# Mutating a minibinder against a winged helix-turn-helix regulator

The target is a winged helix-turn-helix transcriptional regulator from Gemmatimonadota.

Target sequence: MGRFILTDGVLPLVADRFKALSEPARLALLRSLQYGEQTVNQLVAGTGLGQANVSKHLQVLHAHGFVKRRKNGLFVHYALADRQILKLCELMSSRVNAHVTAGGQSHARGPVGHIDNSDEVG

Starting binder sequence: PSELERVEEKLKQIEEDIVFFQVTHAGFKMMYEESGGKDEILKAWLEAIKDELESLDRQYDFYMEVYEALKAQ

This is the structural model for those sequences.
């Protein structure tokens, strides 16, 4: 019904922001942050990306408003920026990621095969 | 907060989410068109966001009915 109408002048700025989501490494980071805020080291461990790579991509995500930073003691923690970004990431995980990930992140759909049968039993 | 205030807050959240996903859809659509209509990942995004917008429209209609009923008390 009501529709937000973007002017032609604003569309390139909007597209530029969402180009941040065209990079697989940044999508992996956003998927990892769905589980809660994490440090760079935790994101490295969870994604398998190199630390410099993770830091660079987090800076891009932060610059475009997808993540926020919070200092907690000696470490900076990253989290999804807000509820709307969380919903976007949920769409990624449930609908888009299933089309993208051919080899399947094992936990993205639950552990597969016989190992995962224990989760269904109990 | 009162029941009416909770429903009003929910309607505001839904409206904000609709705007957010409309903007997001526009961005992905522009990128998809720049790809010549060939990027299957961007196509999947467009389909997923379209479905979410339809779900949000249904949620809005539901909470608007609740709002109207509460206002009629």
């Amino acid at each position: 019904m009501g529709r937000f109408i973007l002017t032609d002048g604003v569309l390139p700025l909007v597209a530029d922001r969402f180009k941040a989501l065209s990079e697989p490494a940044r999508l992996a980071l956003l998927r990892s942050l769905q589980y809660g805020e994490q440090t760079v080291n935790q994101l490295v461990a969870g994604t398998g990306l190199g630390q410099a790579n993770v830091s660079k991509h987090l800076q891009v995500l932060h610059a475009h408003g997808f993540v926020k930073r919070r200092k907690n003691g000696l470490f900076v923690h990253y989290a999804l920026a807000d509820r709307q970004i969380l919903k976007l990431c949920e769409l990624m995980s449930s609908r888009v990621n299933a089309h993208v990930t051919a080899g399947g992140q094992s936990h993205a759909r639950g552990p597969v095969g016989h190992i995962d049968n224990s989760d269904e039993v109990g | 907060p009162s029941e009416l205030e909770r429903v009003e807050e929910k309607l505001k959240q839904i409206e904000e989410d609709i705007v957010f996903f409309q903007v997001t859809h526009a961005g992905f659509k522009m990128m998809y068109e720049e790809s010549g209509g060939k990027d299957e990942i961007l196509k999947a995004w467009l389909e997923a966001i379209k479905d979410e917008l339809e779900s949000l429209d249904r949620q809005y209609d539901f909470y608007m009915e609740v709002y109207e009923a509460l206002k009629a008390q």

However plausible they seem, all structures and binding effects here are computed predictions, not measurements.

## Along the binder's two helices

What does Trp45Ile do in the binder's second helix? It is predicted to be tolerated, and the starting design remains the parent sequence. Tryptophan reaches target Leu88, Met92 and Val96, while isoleucine keeps only Met92. New contacts elsewhere, including binder Thr24 against target Leu88, may compensate.

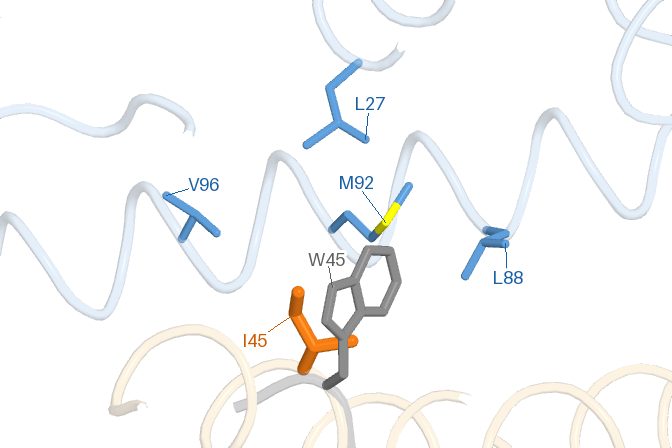
Trp45Ile beside target Leu88, Met92 and Val96, with the old side chain gray, the new one orange and target residues blue. Dashes in these pictures mark polar contacts in a single prediction; the discussion ignores those that don't recur across predictions.

Does Glu52Gln, on the same helix, matter? The prediction is neutral, and the parent sequence stays. The uncharged amide loses glutamate's salt bridge to target Lys87 and only grazes target Leu91, suggesting that this bridge is dispensable.

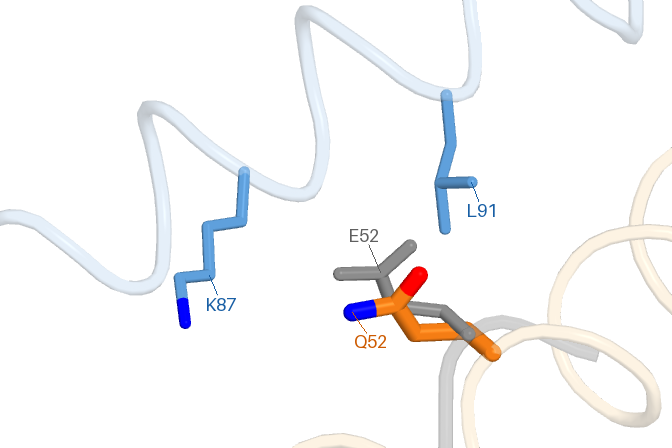
Glu52Gln beside target Lys87 and Leu91.

How does Val23Leu fare in the first helix? It is predicted to be tolerated, but is not adopted. Valine rests against target Phe4 and Val14, whereas the longer leucine only brushes Val14. A new salt bridge from binder Glu16 to target Arg83 may offset the loss.

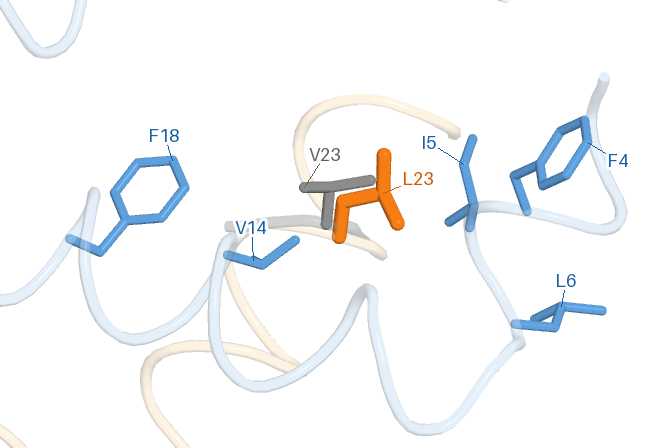
Val23Leu near target Phe4, Leu6, Val14 and Phe18.

What follows from Ala26Pro/Ala48Val, one mutation in each helix? This variant is predicted to be damaging. Proline loses alanine's contact with target Leu6, while valine adds target Leu91 to the existing Arg95 contact. The binder shifts, and its Glu34 loses a salt bridge to target Lys19. Proline may distort the helix or valine may crowd the interface, but their effects cannot be separated.

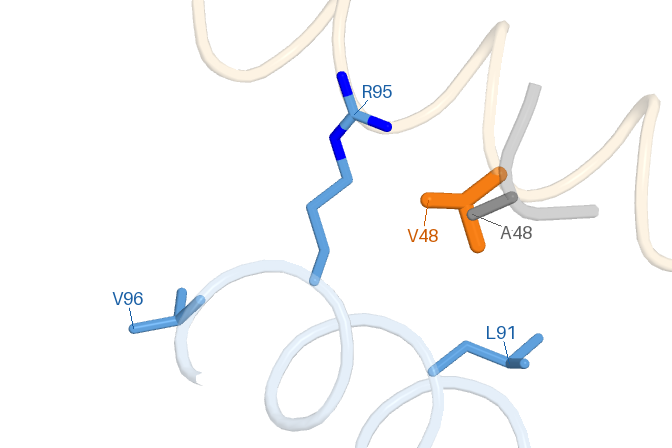
Ala48Val beside target Leu91, Arg95 and Val96.

And Ala48Gly alone? It is predicted to be advantageous and enters the parent sequence. Alanine lies against target Arg95, while glycine only skims that residue and Leu91. Some contacts disappear elsewhere, but binder Trp45 gains a hydrogen bond to the backbone of target Met92, and binder Thr24 and Ile49 meet target Leu88 and Leu91, respectively. Removing the methyl group may let neighbouring residues settle closer.

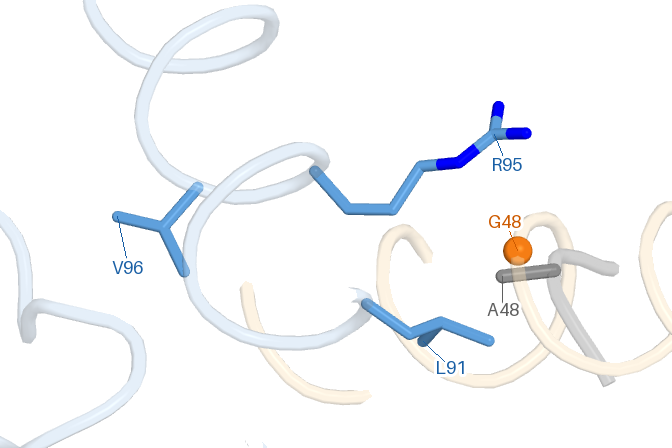
Ala48Gly beside target Leu91, Arg95 and Val96.

What does Glu15Ser/Trp45Ser do to this new parent sequence? The pair is predicted to be severely damaging. In the first helix, position 15 loses only a faint contact with target Met1. Ser45 gives up tryptophan's hydrogen bond and its packing against target Val96 and Arg109, scarcely reaching Met92, and the binder shifts. Since isoleucine is tolerated in the starting design, lost hydrophobic bulk is a plausible cause, though Glu15Ser may contribute.

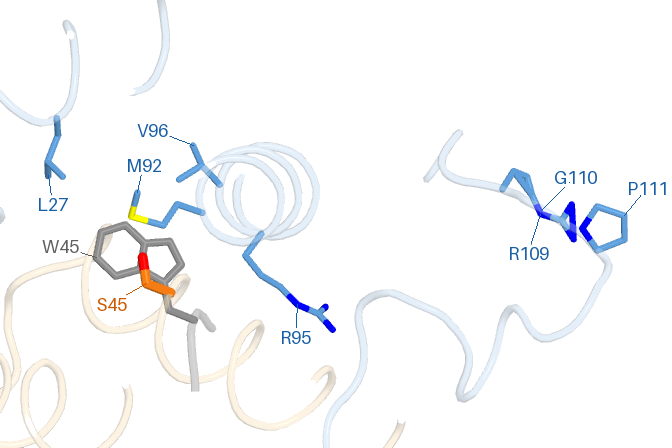
Trp45Ser among target residues including Met92, Val96 and Arg109.

## The face of the first helix

What is the effect of Met31Thr? It is predicted to be strongly damaging. Methionine extends to target Phe18 and Lys19, while threonine makes only glancing contact with target Ala15, Lys19 and Ser22. A short, branched, polar side chain probably cannot fill the same space.

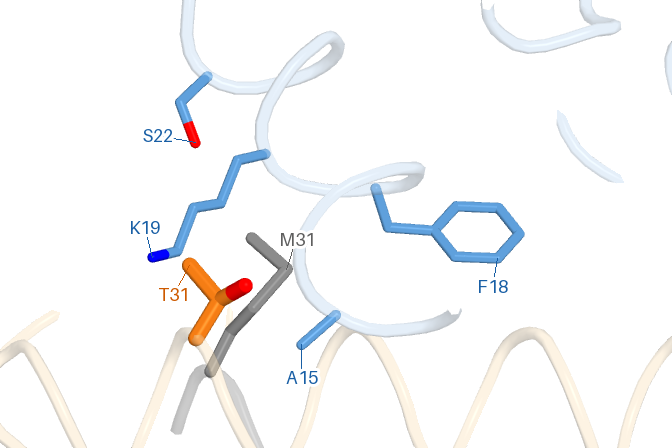
Met31Thr near target Ala15, Phe18, Lys19 and Ser22.

How does Phe20Asn compare with the parent sequence? The predicted effect is severely damaging. Phenylalanine sits against target Gln84, Ile85 and Leu88, and with asparagine the binder cannot be placed reliably. A small polar amide is probably a poor cover for this largely hydrophobic patch.

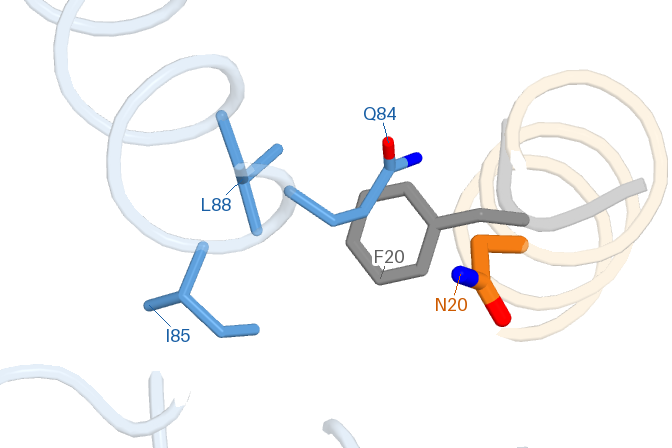
Phe20Asn with target Gln84, Ile85 and Leu88.

What about Glu16Ile, one helical turn away? This mutation is also predicted to be highly damaging. Glu16 makes a backbone hydrogen bond with target Gln84, and the variant has no dependable bound arrangement. Isoleucine retains the backbone groups, so that contact does not explain the result.

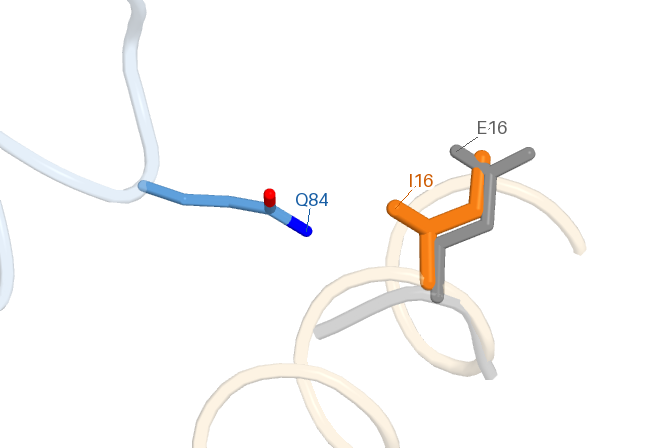
Glu16Ile near target Gln84, with the variant laid onto the earlier design's pose.

What happens with Glu16Phe/Val23Ala? The combination is predicted to be severely damaging. In the parent sequence these positions meet target Gln84, Phe4 and Val14, but the variant's placement is too uncertain to assign contacts. Together with Glu16Ile, this suggests that hydrophobic residues suit position 16 poorly, although trimming Val23 may also matter.

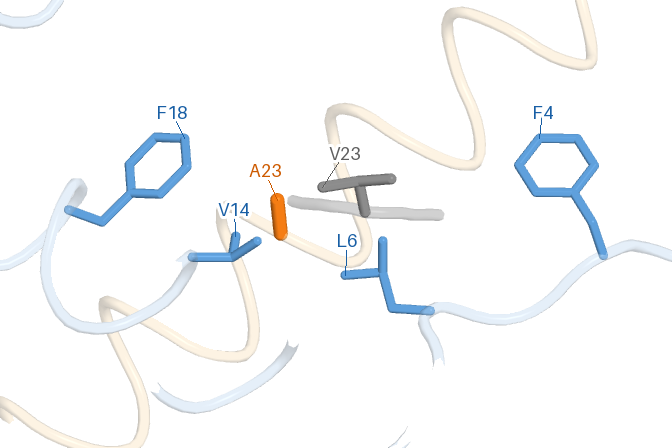
Val23Ala with target Phe4, Leu6, Val14 and Phe18.

Where does Gln13Met/Thr24Ala lead? It is predicted to be advantageous, and both mutations join Ala48Gly in the parent sequence. Methionine touches target Arg83 more lightly than glutamine does, while alanine keeps threonine's contact with target Phe18 but loses Leu88. These thinner contacts do not explain the gain. Alanine favors helices and removes a hydroxyl from a hydrophobic patch, which may help, but neither mutation is tested alone.

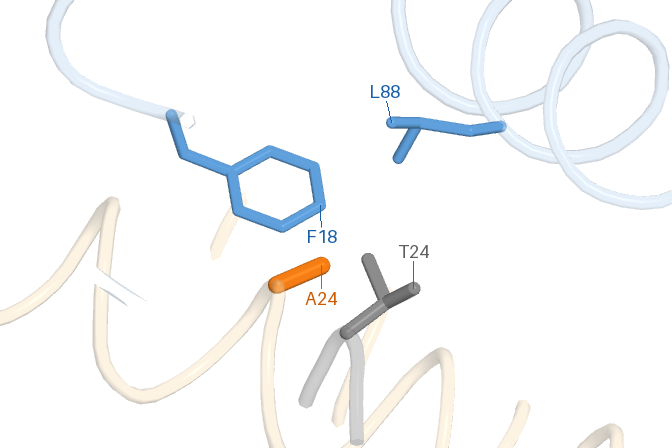
Thr24Ala beside target Phe18 and Leu88.

## The hydrophobic centre and its rim

What does Gly48Leu do in the second helix? It is predicted to be damaging. Leucine presses against target Leu91 and Arg95, which glycine only skims, but the binder shifts and its Phe28 loses target Leu88 and Met92. The alanine, valine and glycine results fit the same inference: bulk here hinders close packing elsewhere.

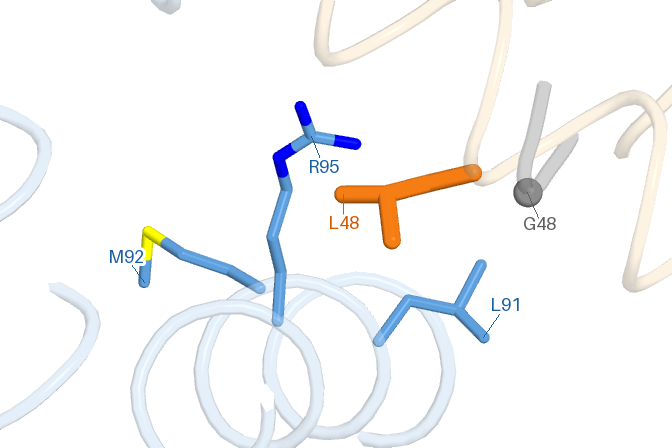
Gly48Leu beside target Leu91, Met92 and Arg95.

How does the first helix respond to Phe21Arg? The variant is predicted to be severely damaging. Phenylalanine lies along target Lys87 and Leu88, whereas arginine leaves the binder without a reliable placement. Putting a positive charge beside a lysine and a leucine plausibly both repels the target and spoils the packing.

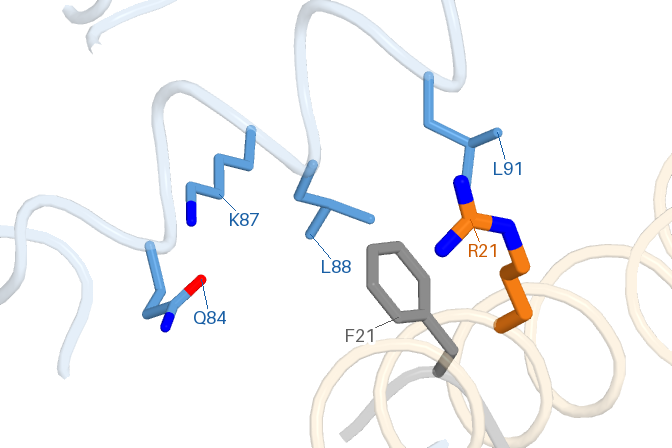
Phe21Arg with target Gln84, Lys87, Leu88 and Leu91.

What comes of Met30Tyr/Ile41Thr, which alters both helices? It is predicted to be tolerated, leaving the parent sequence unchanged. Tyrosine keeps methionine's contact with target Ala15 and exchanges Lys19 for Leu11 and Pro12. Isoleucine meets target Val96, His99 and Arg109, while threonine only brushes Val96. The effects could cancel, or both could be small.

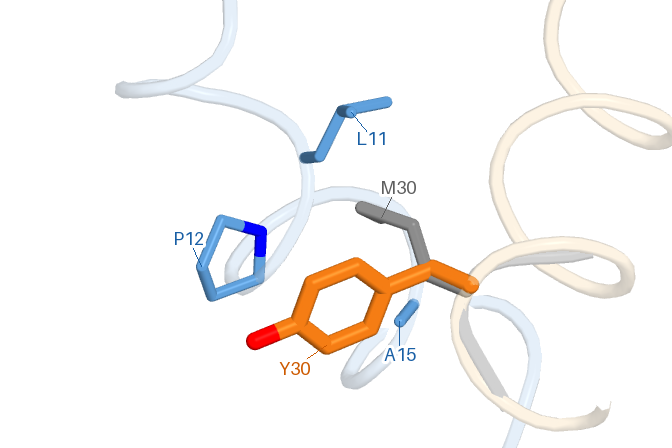
Met30Tyr near target Leu11, Pro12 and Ala15, with the old binder laid onto the new pose.

Back in the first helix, how does Phe21Ile fare? It is predicted to be strongly damaging. Isoleucine loses the ring's contacts with target Lys87 and Leu88 and hardly reaches Leu91, and binder Trp45 loses its hydrogen bond. With arginine also damaging, the site appears to need phenylalanine's shape and reach as well as its hydrophobicity.

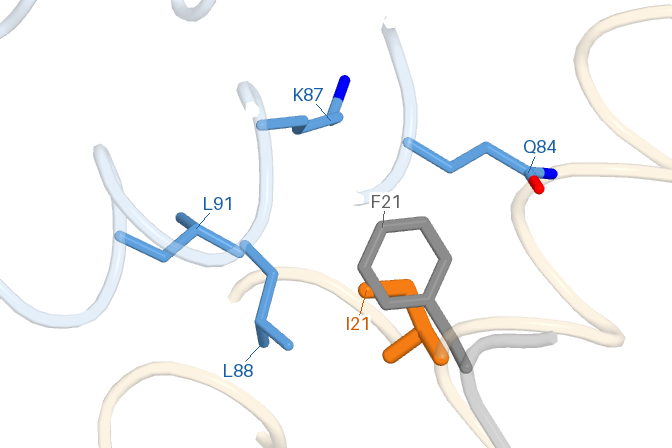
Phe21Ile beside target Gln84, Lys87, Leu88 and Leu91.

What does Phe28Leu do, further along that helix? The predicted effect is damaging. Phenylalanine bridges two target segments, touching Phe18 and Leu21 in one and Leu88 and Met92 in the other. Leucine keeps only a slight contact with target Leu21 and is probably too small to span the gap.

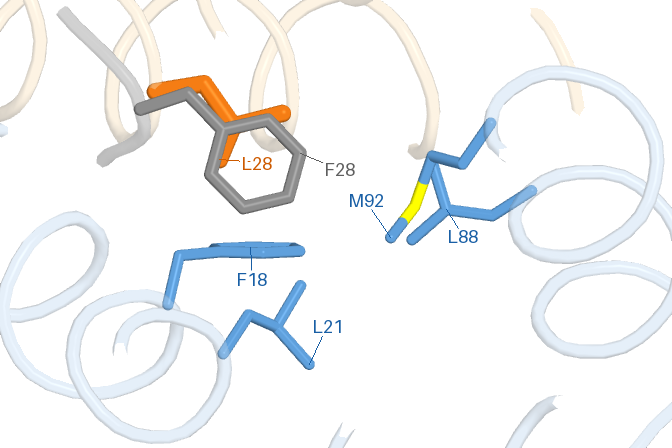
Phe28Leu among target Phe18, Leu21, Leu88 and Met92.

What does Ile41Thr do on its own? It is predicted to be tolerated and is not carried forward. Threonine loses the second-helix contacts with target Val96, His99 and Arg109, while binder Gln22 gains a hydrogen bond to the backbone of target Phe4. Ile41 thus seems dispensable, which suggests that Met30Tyr also has little effect in the earlier pair.

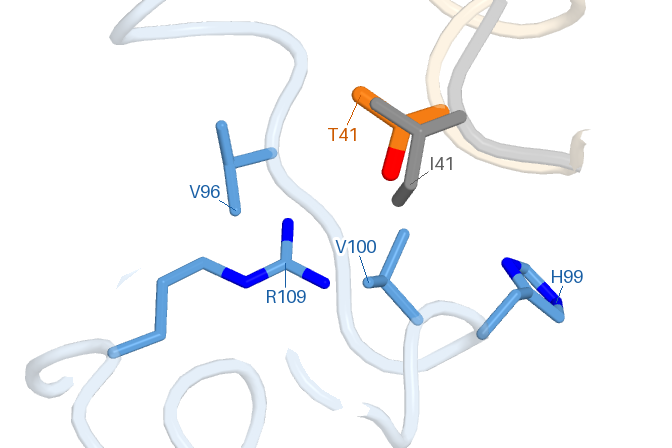
Ile41Thr near target Val96, His99 and Arg109.

How does Phe28Trp compare with the parent sequence? It is predicted to be damaging. Tryptophan meets the same target residues as phenylalanine, and the only contact lost is between binder Met31 and target Ser22, so the contacts explain little. Given the leucine result, the site may fit phenylalanine's size best.

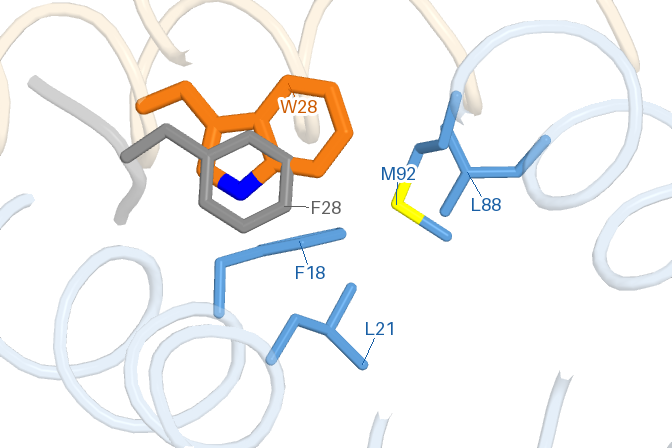
Phe28Trp among target Phe18, Leu21, Leu88 and Met92.

## The whole interface

The best design carries Gln13Met/Thr24Ala/Ala48Gly, a combination predicted to be strongly advantageous over the start.

Final binder sequence: PSELERVEEKLKMIEEDIVFFQVAHAGFKMMYEESGGKDEILKAWLEGIKDELESLDRQYDFYMEVYEALKAQ

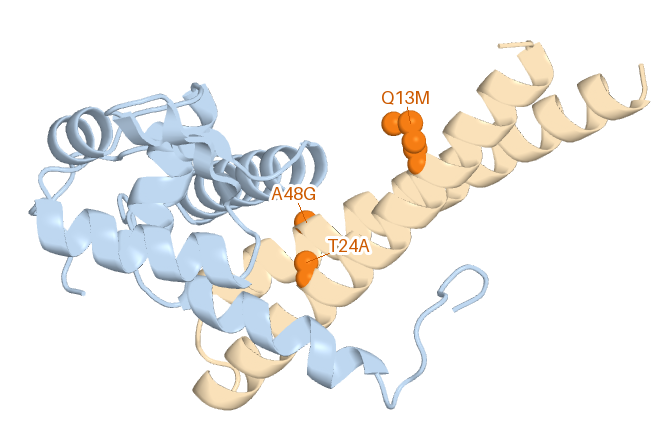
The final complex, with the target pale blue, the binder pale orange and side chains that differ from the start as orange spheres.

The predictions favor a binder whose first helix covers the hydrophobic surface around target Phe18, Leu21, Ile85, Leu88 and Met92. That means phenylalanine at binder positions 20, 21 and 28, and a long nonpolar side chain such as methionine at 31. In the second helix they favor glycine at 48 and, less certainly, a sizeable hydrophobic residue at 45. Binder Met13 and Ala24 are favored as a pair, and Glu16 is worth keeping although its role is unclear. Positions 23, 30, 41 and 52 each accept at least one substitution.

The predictions argue against shrinking the binder's central side chains or making them polar, enlarging Phe28, placing a hydrophobic residue at 16, and adding bulk at 48, where more local contact comes with losses elsewhere.